# Mutating a minibinder against a Telluria group tetratricopeptide repeat protein

The target was a tetratricopeptide repeat-containing protein from the Telluria group, or possibly one domain of it.

Target sequence: METLLKVAQLRVQGKPDEALAHVDAELQTAGAGERFLLMLQGLYAAEEASNEAKARGYATDLADIDPGLLSIQPYVALRPEDLKL

Starting binder: LSALFRRILELPNKIIRASREVGGEVEDATEAISLVIKFSENGSDEESAIKTLEKLRKILERILRRKR

A model of the two together, with the target as the first chain:
Amino acid sequence: METLLKVAQLRVQGKPDEALAHVDAELQTAGAGERFLLMLQGLYAAEEASNEAKARGYATDLADIDPGLLSIQPYVALRPEDLKL
Amino acid sequence: LSALFRRILELPNKIIRASREVGGEVEDATEAISLVIKFSENGSDEESAIKTLEKLRKILERILRRKR
């Protein structure tokens, strides 16, 4: 929980690379309830740091949990027609 | 319900990015994330979600009004 607040603060301060480091470290020990929020913050921080590889990685992991998230749609391979089945 | 929960989870992104644009004050972003954490911990019914979303929307409006 403190990590989520720290990551948000770093993003506001224009330090998305530091925010990513905090997300990656915390994900090694986070419980299931915290992982989804951490990965979502990681996606946003990666976008801000222009780290396409990490952004795609987080989006892929998030898609396993909730493929309907709007934030991940640019990264997933699924087409809109596949979601209508 | 699912769409409403997604809005709650994703709206702090707009708040954080707006805060960065208007001067980098961290208090609004901290409040937004705290609200999402509290929502996640206290149960997730529709009435609670609507109240949380309203609070998040007011934070964003406050940020946008302040410098623009």
């Amino acid at each position: 929980m403190e990590t989520l607040l720290k990551v948000a603060q770093l993003r506001v301060q224009g330090k998305p690379d530091e925010a990513l480091a905090h997300v990656d470290a915390e994900l090694q020990t986070a419980g299931a309830g915290e992982r989804f929020l951490l990965m979502l913050q990681g996606l946003y921080a990666a976008e801000e740091a222009s780290n396409e590889a990490k952004a795609r990685g987080y989006a892929t992991d998030l898609a396993d949990i909730d493929p309907g998230l709007l934030s991940i749609q640019p990264y997933v391979a699924l087409r809109p027609e596949d979601l209508k089945l | 319900l699912s769409a409403l929960f997604r809005r709650i989870l994703e709206l702090p992104n707009k708040i954080i990015r707006a805060s960065r644009e208007v001067g980098g004050e961290v208090e609004d972003a901290t409040e937004a994330i705290s609200l999402v954490i509290k929502f996640s911990e206290n149960g997730s019914d529709e009435e609670s979600a609507i109240k949380t979303l309203e609070k998040l929307r007011k934070i964003l409006e406050r940020i946008l009004r302040r410098k623009r």

Every structure and binding outcome here came from prediction, and none from measurement.

## Candidate 1: Glu10Trp + Ile16Asp + Arg20Trp

Predicted affinity decreased sharply with Glu10Trp + Ile16Asp + Arg20Trp, all in the binder's first helix. Originally, Glu10 hydrogen-bonded to target Leu70 and Ser71, Ile16 rested against target Ala8, Arg11 and Val12, and Arg20 lay over target Val12 and Gly14. The mutant could not be placed reliably, so its contacts were unknown. Burying a charged aspartate in place of isoleucine was one plausible cost. The starting design remained the current lead.

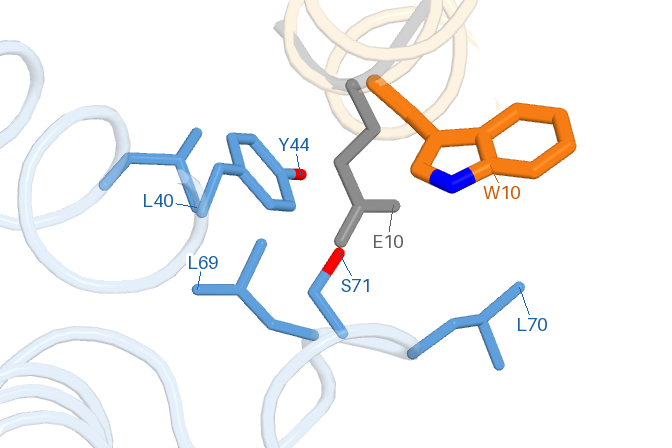
Glu10Trp overlaid on the earlier design's pose, with the old side chain gray, the new one orange, and target residues including Leu69, Leu70 and Ser71 blue. The close-ups each come from a single predicted structure, whose polar contacts are dashed; a bond that most other predictions lack is treated as absent in the text.

## Candidate 2: Arg6Asn + Glu10Gly + Arg17Asn

Arg6Asn + Glu10Gly + Arg17Asn was expected to reduce affinity. The first helix lost salt bridges from Arg6 to target Asp66 and from Arg17 to target Glu47 and Glu48, while glycine had no side chain to replace Glu10's hydrogen bonds. Asn6 found the backbone of target Leu70, and Arg20 paired with target Glu48, but these gains apparently fell short.

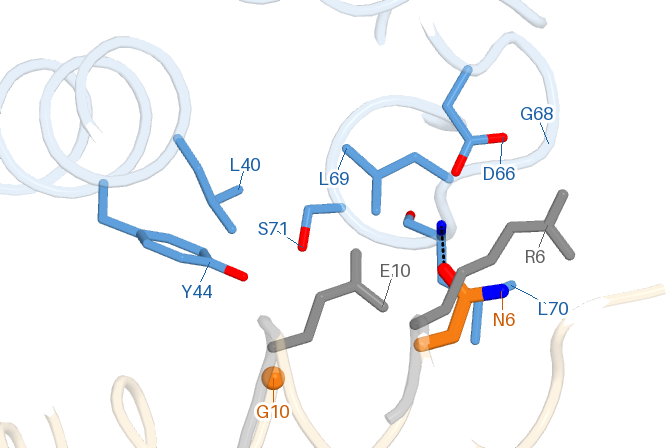
Arg6Asn and Glu10Gly near target Asp66, Leu69, Leu70 and Ser71.

## Candidate 3: Glu10Met + Glu25Trp + Thr30Met

A large decrease in predicted affinity followed Glu10Met + Glu25Trp + Thr30Met. Glu25, in the loop between the binder's first two helices, had only grazed the target, whereas Thr30 in the second helix had hydrogen-bonded to target Gln9. No dependable pose emerged to explain the result, although methionine was unlikely to reproduce the hydrogen bonds of either Glu10 or Thr30.

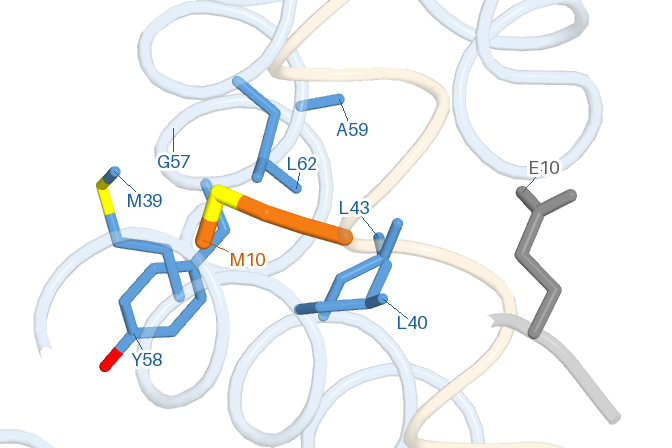
Glu10Met overlaid on the earlier design's pose, with target Met39, Leu40, Leu43 and Tyr58.

## Candidate 4: Leu1Met + Ile33Met

With Leu1Met + Ile33Met, predicted affinity increased. In the second helix, Met33 kept isoleucine's contacts with target Leu4 and Leu5 and also reached target Gln41. Nearby, binder Ile37 shifted from target Met1 to Leu5. The longer, flexible side chain may have fitted this surface better. Binder position 1 made no stable contact before or after, but neither mutation was tested alone. Both were carried forward in the current lead.

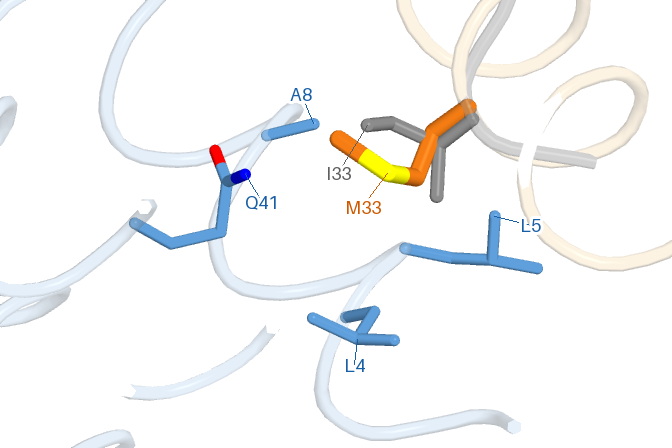
Ile33Met beside target Leu4, Leu5, Ala8 and Gln41.

## Candidate 5: Arg17Tyr + Ser19Arg + Arg20Lys

Arg17Tyr + Ser19Arg + Arg20Lys greatly decreased predicted affinity. Tyr17 lacked arginine's salt bridges and its hydrogen bond to the backbone of target Tyr44. Arg19 only brushed target Val12, where the small serine had fitted closely. Lys20 paired with target Glu48, suggesting again that a positive charge one turn away could not replace Arg17.

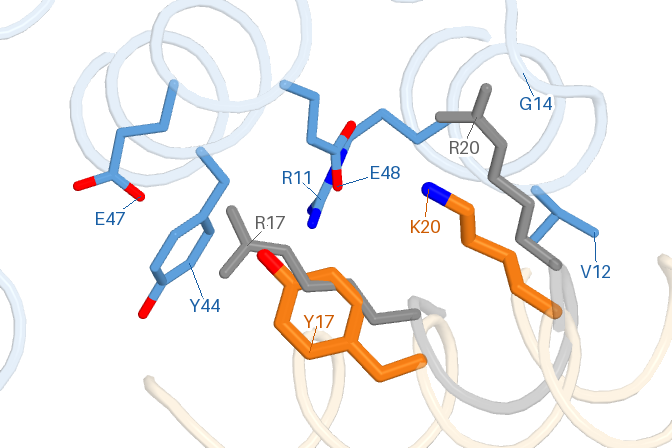
Arg17Tyr and Arg20Lys with target Val12, Tyr44, Glu47 and Glu48.

## Candidate 6: Leu9Phe + Glu25Asp + Glu41Arg

Leu9Phe + Glu25Asp + Glu41Arg was expected to enhance affinity. In the first helix, Leu9 had touched target Phe36, and the larger Phe9 spanned target Phe36 and Leu37. At the end of the second helix, Glu41 had lacked a steady partner, whereas Arg41 formed salt bridges with target Glu2 and Glu34. Binder Ile37 also reached target Glu2, while Asp25 stayed peripheral. Broader hydrophobic packing and complementary charge could both have contributed. All three mutations joined the current lead.

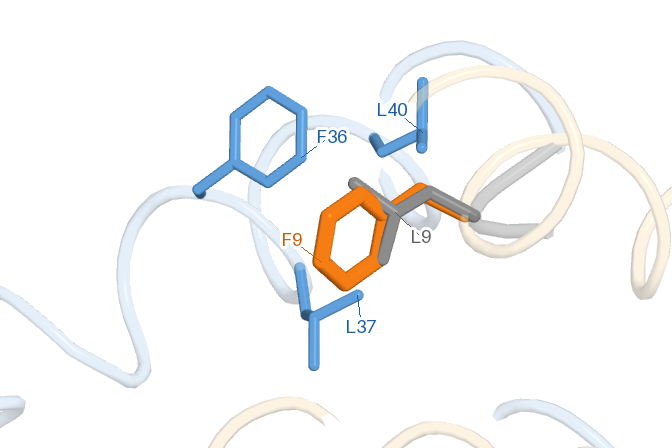
Leu9Phe beside target Phe36, Leu37 and Leu40.

## Candidate 7: Glu10Asn + Arg17Tyr + Met33Glu

Predicted affinity fell steeply with Glu10Asn + Arg17Tyr + Met33Glu. The shorter Asn10 lost the hydrogen bonds to target Leu70 and Ser71. Tyr17 hydrogen-bonded to target Glu48 but offered no charge to pair with it. Glu33 lost target Gln41 and stayed against target Leu4, Leu5 and Ala8, nonpolar neighbours that probably could not repay the cost of stripping water from a carboxylate.

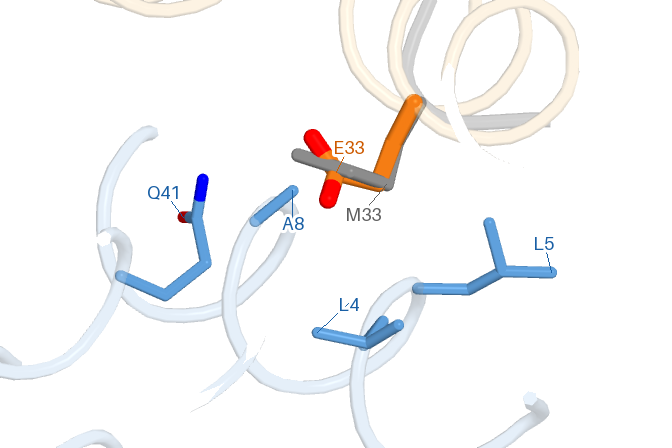
Met33Glu among target Leu4, Leu5, Ala8 and Gln41.

## Candidate 8: Phe5Thr + Asn42Gly

Phe5Thr + Asn42Gly left predicted affinity essentially unchanged. Neither binder position 5 in the first helix nor position 42 in the loop after the second engaged the target steadily, before or after mutation. That probably explained why such different side chains were tolerated. The mutations were not kept.

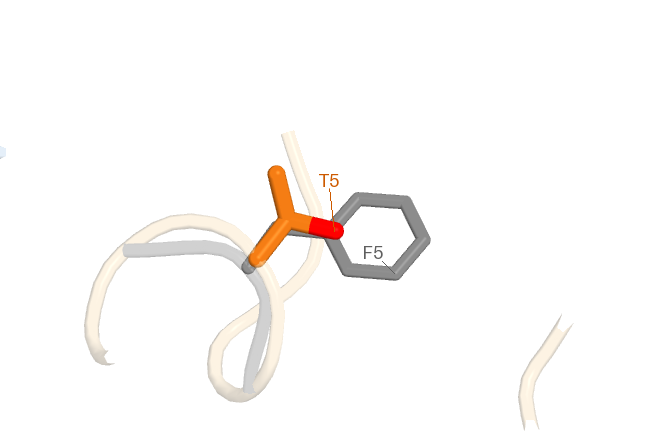
Phe5Thr, with no target residue near enough to draw.

## Candidate 9: Ile16Met + Met33Asp

Ile16Met + Met33Asp was expected to reduce affinity substantially. Met16 kept target Val12 but lost Ala8 and Arg11. The short, charged Asp33 only skimmed the surface that methionine had covered, and binder Arg17 lost its hydrogen bond to target Tyr44. Both binder helices thus seemed to loosen their hold around target Ala8.

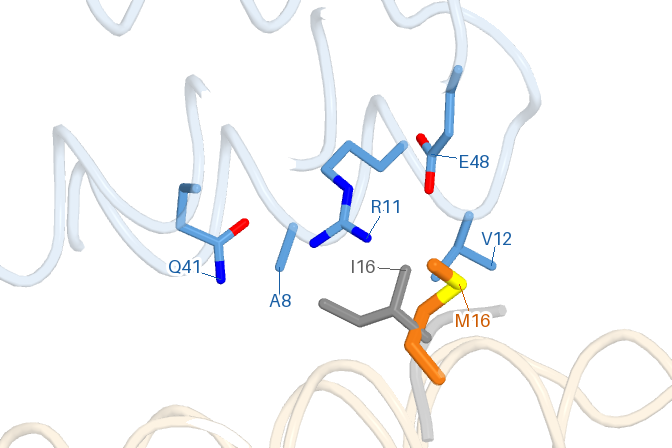
Ile16Met near target Ala8, Arg11 and Val12.

## Candidate 10: Met1Val + Arg20Phe + Ser34Asp

Predicted affinity decreased with Met1Val + Arg20Phe + Ser34Asp. In the current lead, binder Met1 had come to rest on target Phe36, a contact the shorter valine lost. Phe20 preserved the packing against target Val12 and Gly14, and Asp34, like serine, hardly reached target Leu5. Lost packing or a more negative binder facing acidic patches might have mattered, but the contacts singled out no cause.

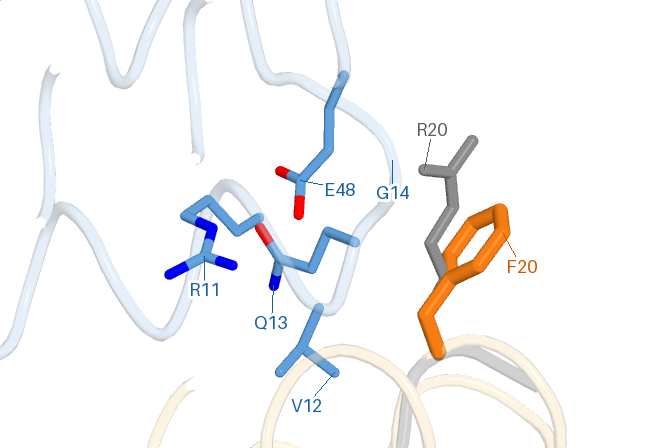
Arg20Phe beside target Val12, Gly14 and Glu48.

## Candidate 11: Glu10Asn + Ile16Ala

Shortening two side chains through Glu10Asn + Ile16Ala decreased predicted affinity. Asn10 again failed to bond with target Leu70 and Ser71. Ala16 made only glancing contact with target Arg11 and Val12, probably leaving unfilled the space isoleucine had occupied. A new contact between binder Phe9 and target Leu40 apparently did not compensate.

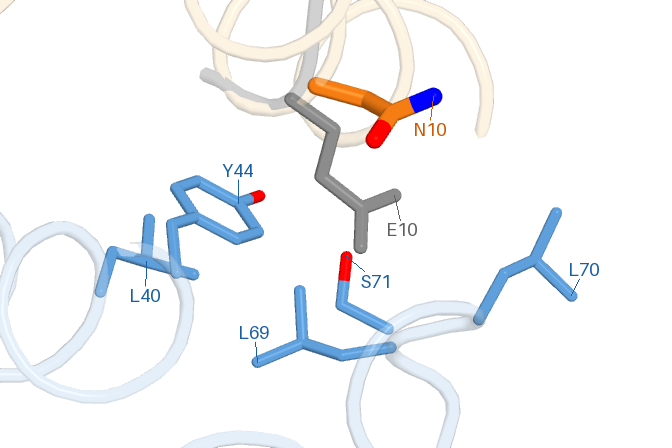
Glu10Asn with target Tyr44, Leu69, Leu70 and Ser71.

## Candidate 12: Ser19Leu + Val36Phe + Arg41Tyr

Ser19Leu + Val36Phe + Arg41Tyr brought a large decrease in predicted affinity. Tyr41 lay against target Glu34 and Leu37 but could not keep arginine's salt bridges. Binder Leu19 and Phe36 retained their respective partners, target Val12 and Leu37. Their added bulk may have shifted the binder, since its Arg6, Arg20 and Val26 each lost some packing.

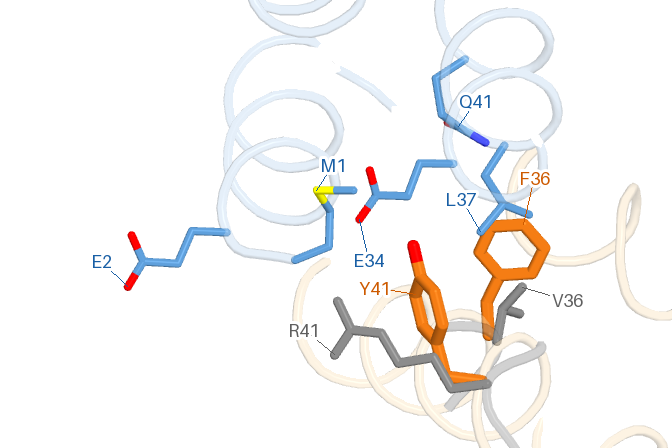
Arg41Tyr and Val36Phe near target Glu2, Glu34 and Leu37.

## Candidate 13: Ile16Leu + Arg20Glu + Ile37Gly

Affinity was predicted to decrease greatly with Ile16Leu + Arg20Glu + Ile37Gly. Leu16 kept isoleucine's partners, but Gly37 gave up target Glu2, Leu4 and Leu5. Binder Met33 also lost both leucines, and Arg41 lost its bridge to target Glu2, suggesting that Ile37 helped seat this whole stretch of helix. Glu20 lost target Gly14 and may have been repelled by target Glu48.

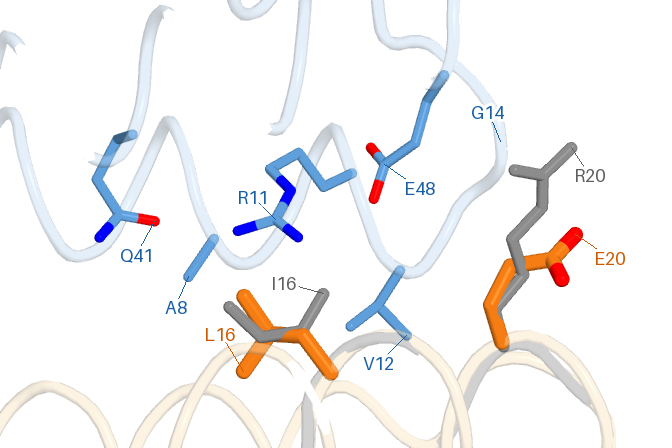
Ile16Leu and Arg20Glu with target Ala8, Arg11, Val12 and Glu48.

## Candidate 14: Arg6Thr + Ser19Tyr + Gly24Val

Arg6Thr + Ser19Tyr + Gly24Val was expected to reduce affinity sharply. Thr6 replaced the salt bridge to target Asp66 with a hydrogen bond and no longer reached Gly68 or Leu69 in the same target loop. Tyr19 still touched target Val12, but binder Arg20 lost its packing there, perhaps crowded by the ring. Val24 barely met the target, though replacing glycine could have strained the binder's loop.

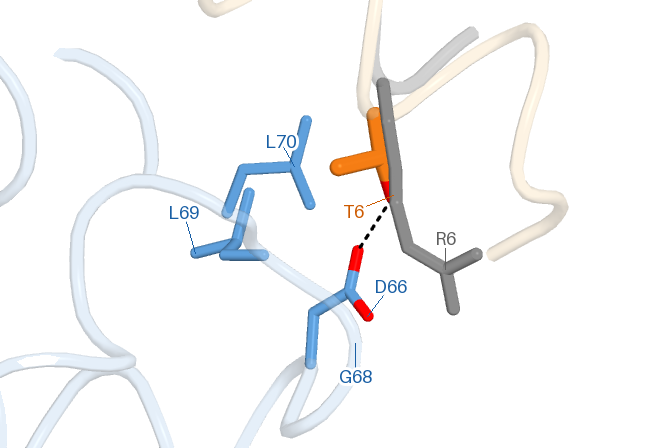
Arg6Thr beside target Asp66, Gly68 and Leu69.

## Candidate 15: Phe9Gln + Asn13Gln

After Phe9Gln + Asn13Gln, predicted affinity was far lower. Gln9 kept target Phe36 but lost Leu37, putting a polar amide on a hydrophobic patch. Gln13 retained asparagine's hydrogen bond to target Arg11 and its packing against target Tyr44. Its extra length may nevertheless have disturbed binder Arg17, one turn away, which lost its bond to that tyrosine's backbone.

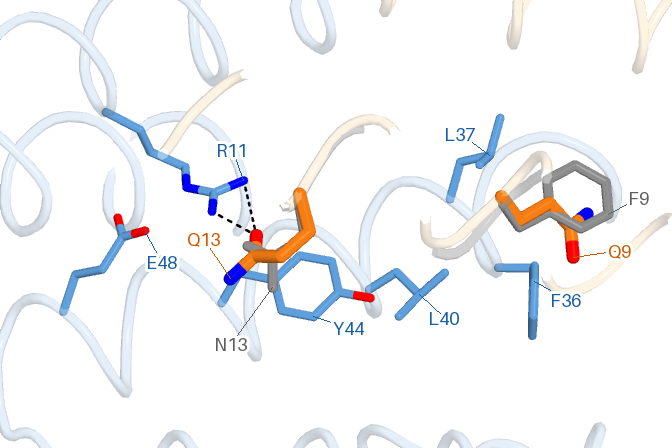
Phe9Gln and Asn13Gln with target Arg11, Phe36, Leu37 and Tyr44.

## Candidate 16: Asn13Gly + Ser34Arg

Asn13Gly + Ser34Arg decreased predicted affinity by a wide margin. Gly13 bonded to target Arg11 through its backbone but no longer covered target Tyr44, and binder Arg17 and Ser19 lost packing too. Glycine may also have destabilized the helix. Arg34 gained contact with target Leu5, a nonpolar partner with little to offer its charge.

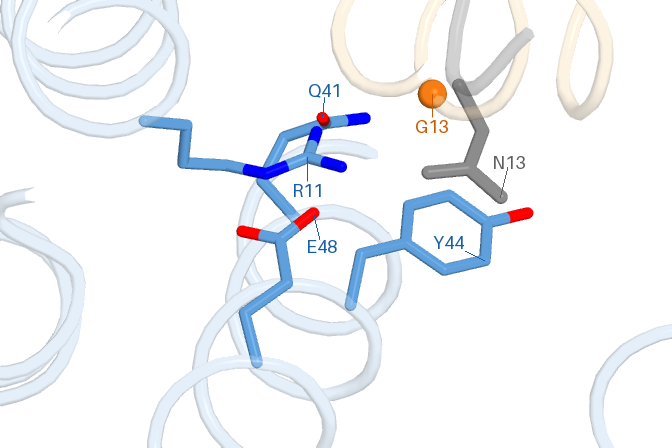
Asn13Gly near target Arg11 and Tyr44.

## Candidate 17: Glu10Gln + Arg17Lys + Arg41Glu

Reduced affinity was expected from Glu10Gln + Arg17Lys + Arg41Glu. Gln10, similar in length to glutamate, preserved its contacts, making the other mutations likelier causes. Lys17 stayed positive yet lost the bonds to target Tyr44, Glu47 and Glu48, suggesting a need for arginine's reach and broad guanidinium group. Glu41 restored the original negative charge and lost the bridges to target Glu2 and Glu34.

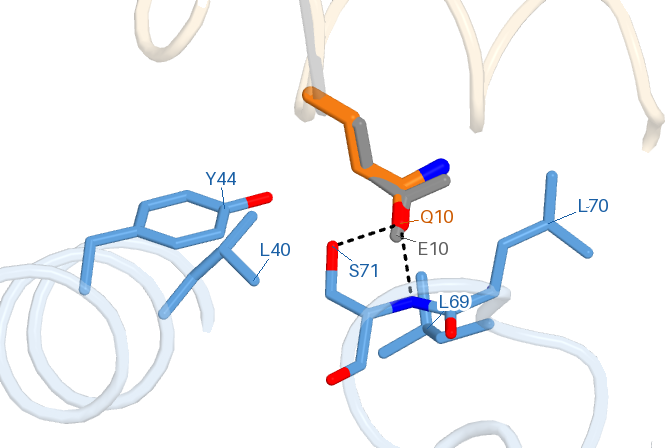
Glu10Gln beside target Leu69, Leu70 and Ser71.

## Candidate 18: Phe5Thr + Ser40Val + Arg41Lys

Predicted affinity decreased with Phe5Thr + Ser40Val + Arg41Lys. Thr5, tolerated in candidate 8, again had no stable contact, and Val40 only grazed target Leu37, as serine had. Lys41 held neither target Glu2 nor Glu34. Positive charge alone therefore seemed insufficient here too, although a cost from Val40 could not be excluded.

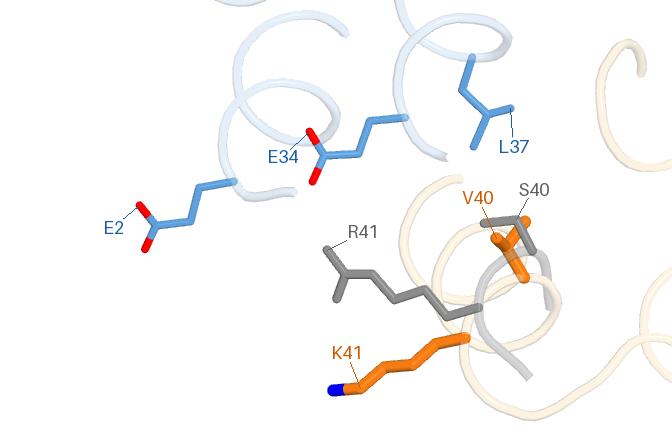
Arg41Lys and Ser40Val with target Glu2, Glu34 and Leu37.

## Candidate 19: Arg6Gln + Asp25Asn + Ile37Glu

Arg6Gln + Asp25Asn + Ile37Glu was expected to reduce affinity. Gln6 gave up the bridge to target Asp66 and bonded to the backbone of target Leu70, possibly displacing binder Glu10, which lost its backbone bonds there. Glu37 left target Glu2, Leu4 and Leu5 for target Met1, consistent with an acid avoiding an acidic and hydrophobic surface. Asn25 remained peripheral, and the current lead stood.

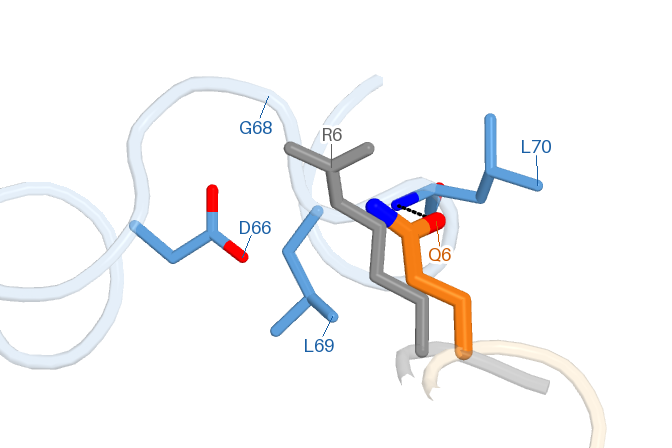
Arg6Gln near target Asp66, Gly68, Leu69 and Leu70.

## The final design

Candidate 6 was the best design overall, carrying Leu1Met + Leu9Phe + Glu25Asp + Ile33Met + Glu41Arg. Its predicted affinity was far higher than the starting binder's, and its interface was modelled with confidence.

Final binder: MSALFRRIFELPNKIIRASREVGGDVEDATEAMSLVIKFSRNGSDEESAIKTLEKLRKILERILRRKR

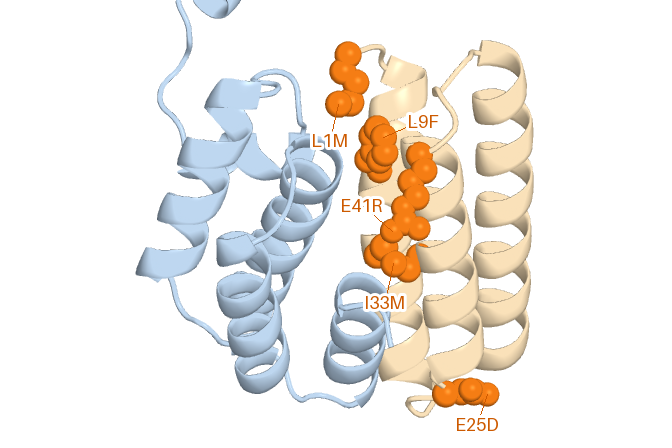
The final complex, with the target pale blue, the binder pale orange, and side chains that differ from the start as orange spheres.

## What this target wants from a binder

The predictions favored two binder helices that laid hydrophobic side chains on the target's nonpolar patches. Binder Phe9 and Val36 covered the patch at target Phe36 and Leu37, binder Ile16 covered target Ala8 and Val12, and binder Met33 and Ile37 covered target Leu4 and Leu5.

Around this core, they favored arginine at binder position 6 for target Asp66, at 17 for target Glu47 and Glu48, and at 41 for target Glu2 and Glu34. Binder position 10 appeared to need a hydrogen-bonding side chain of glutamate's length to reach target Leu70 and Ser71, while the compact Asn13 suited target Arg11 and Tyr44.

The predictions disfavored designs with acids at binder positions 16, 33 or 37, very small residues at 10, 13, 16 or 37, lysine in place of Arg17 or Arg41, or added bulk at 19 or 36. Because every candidate combined mutations, each of these positional preferences remained an inference.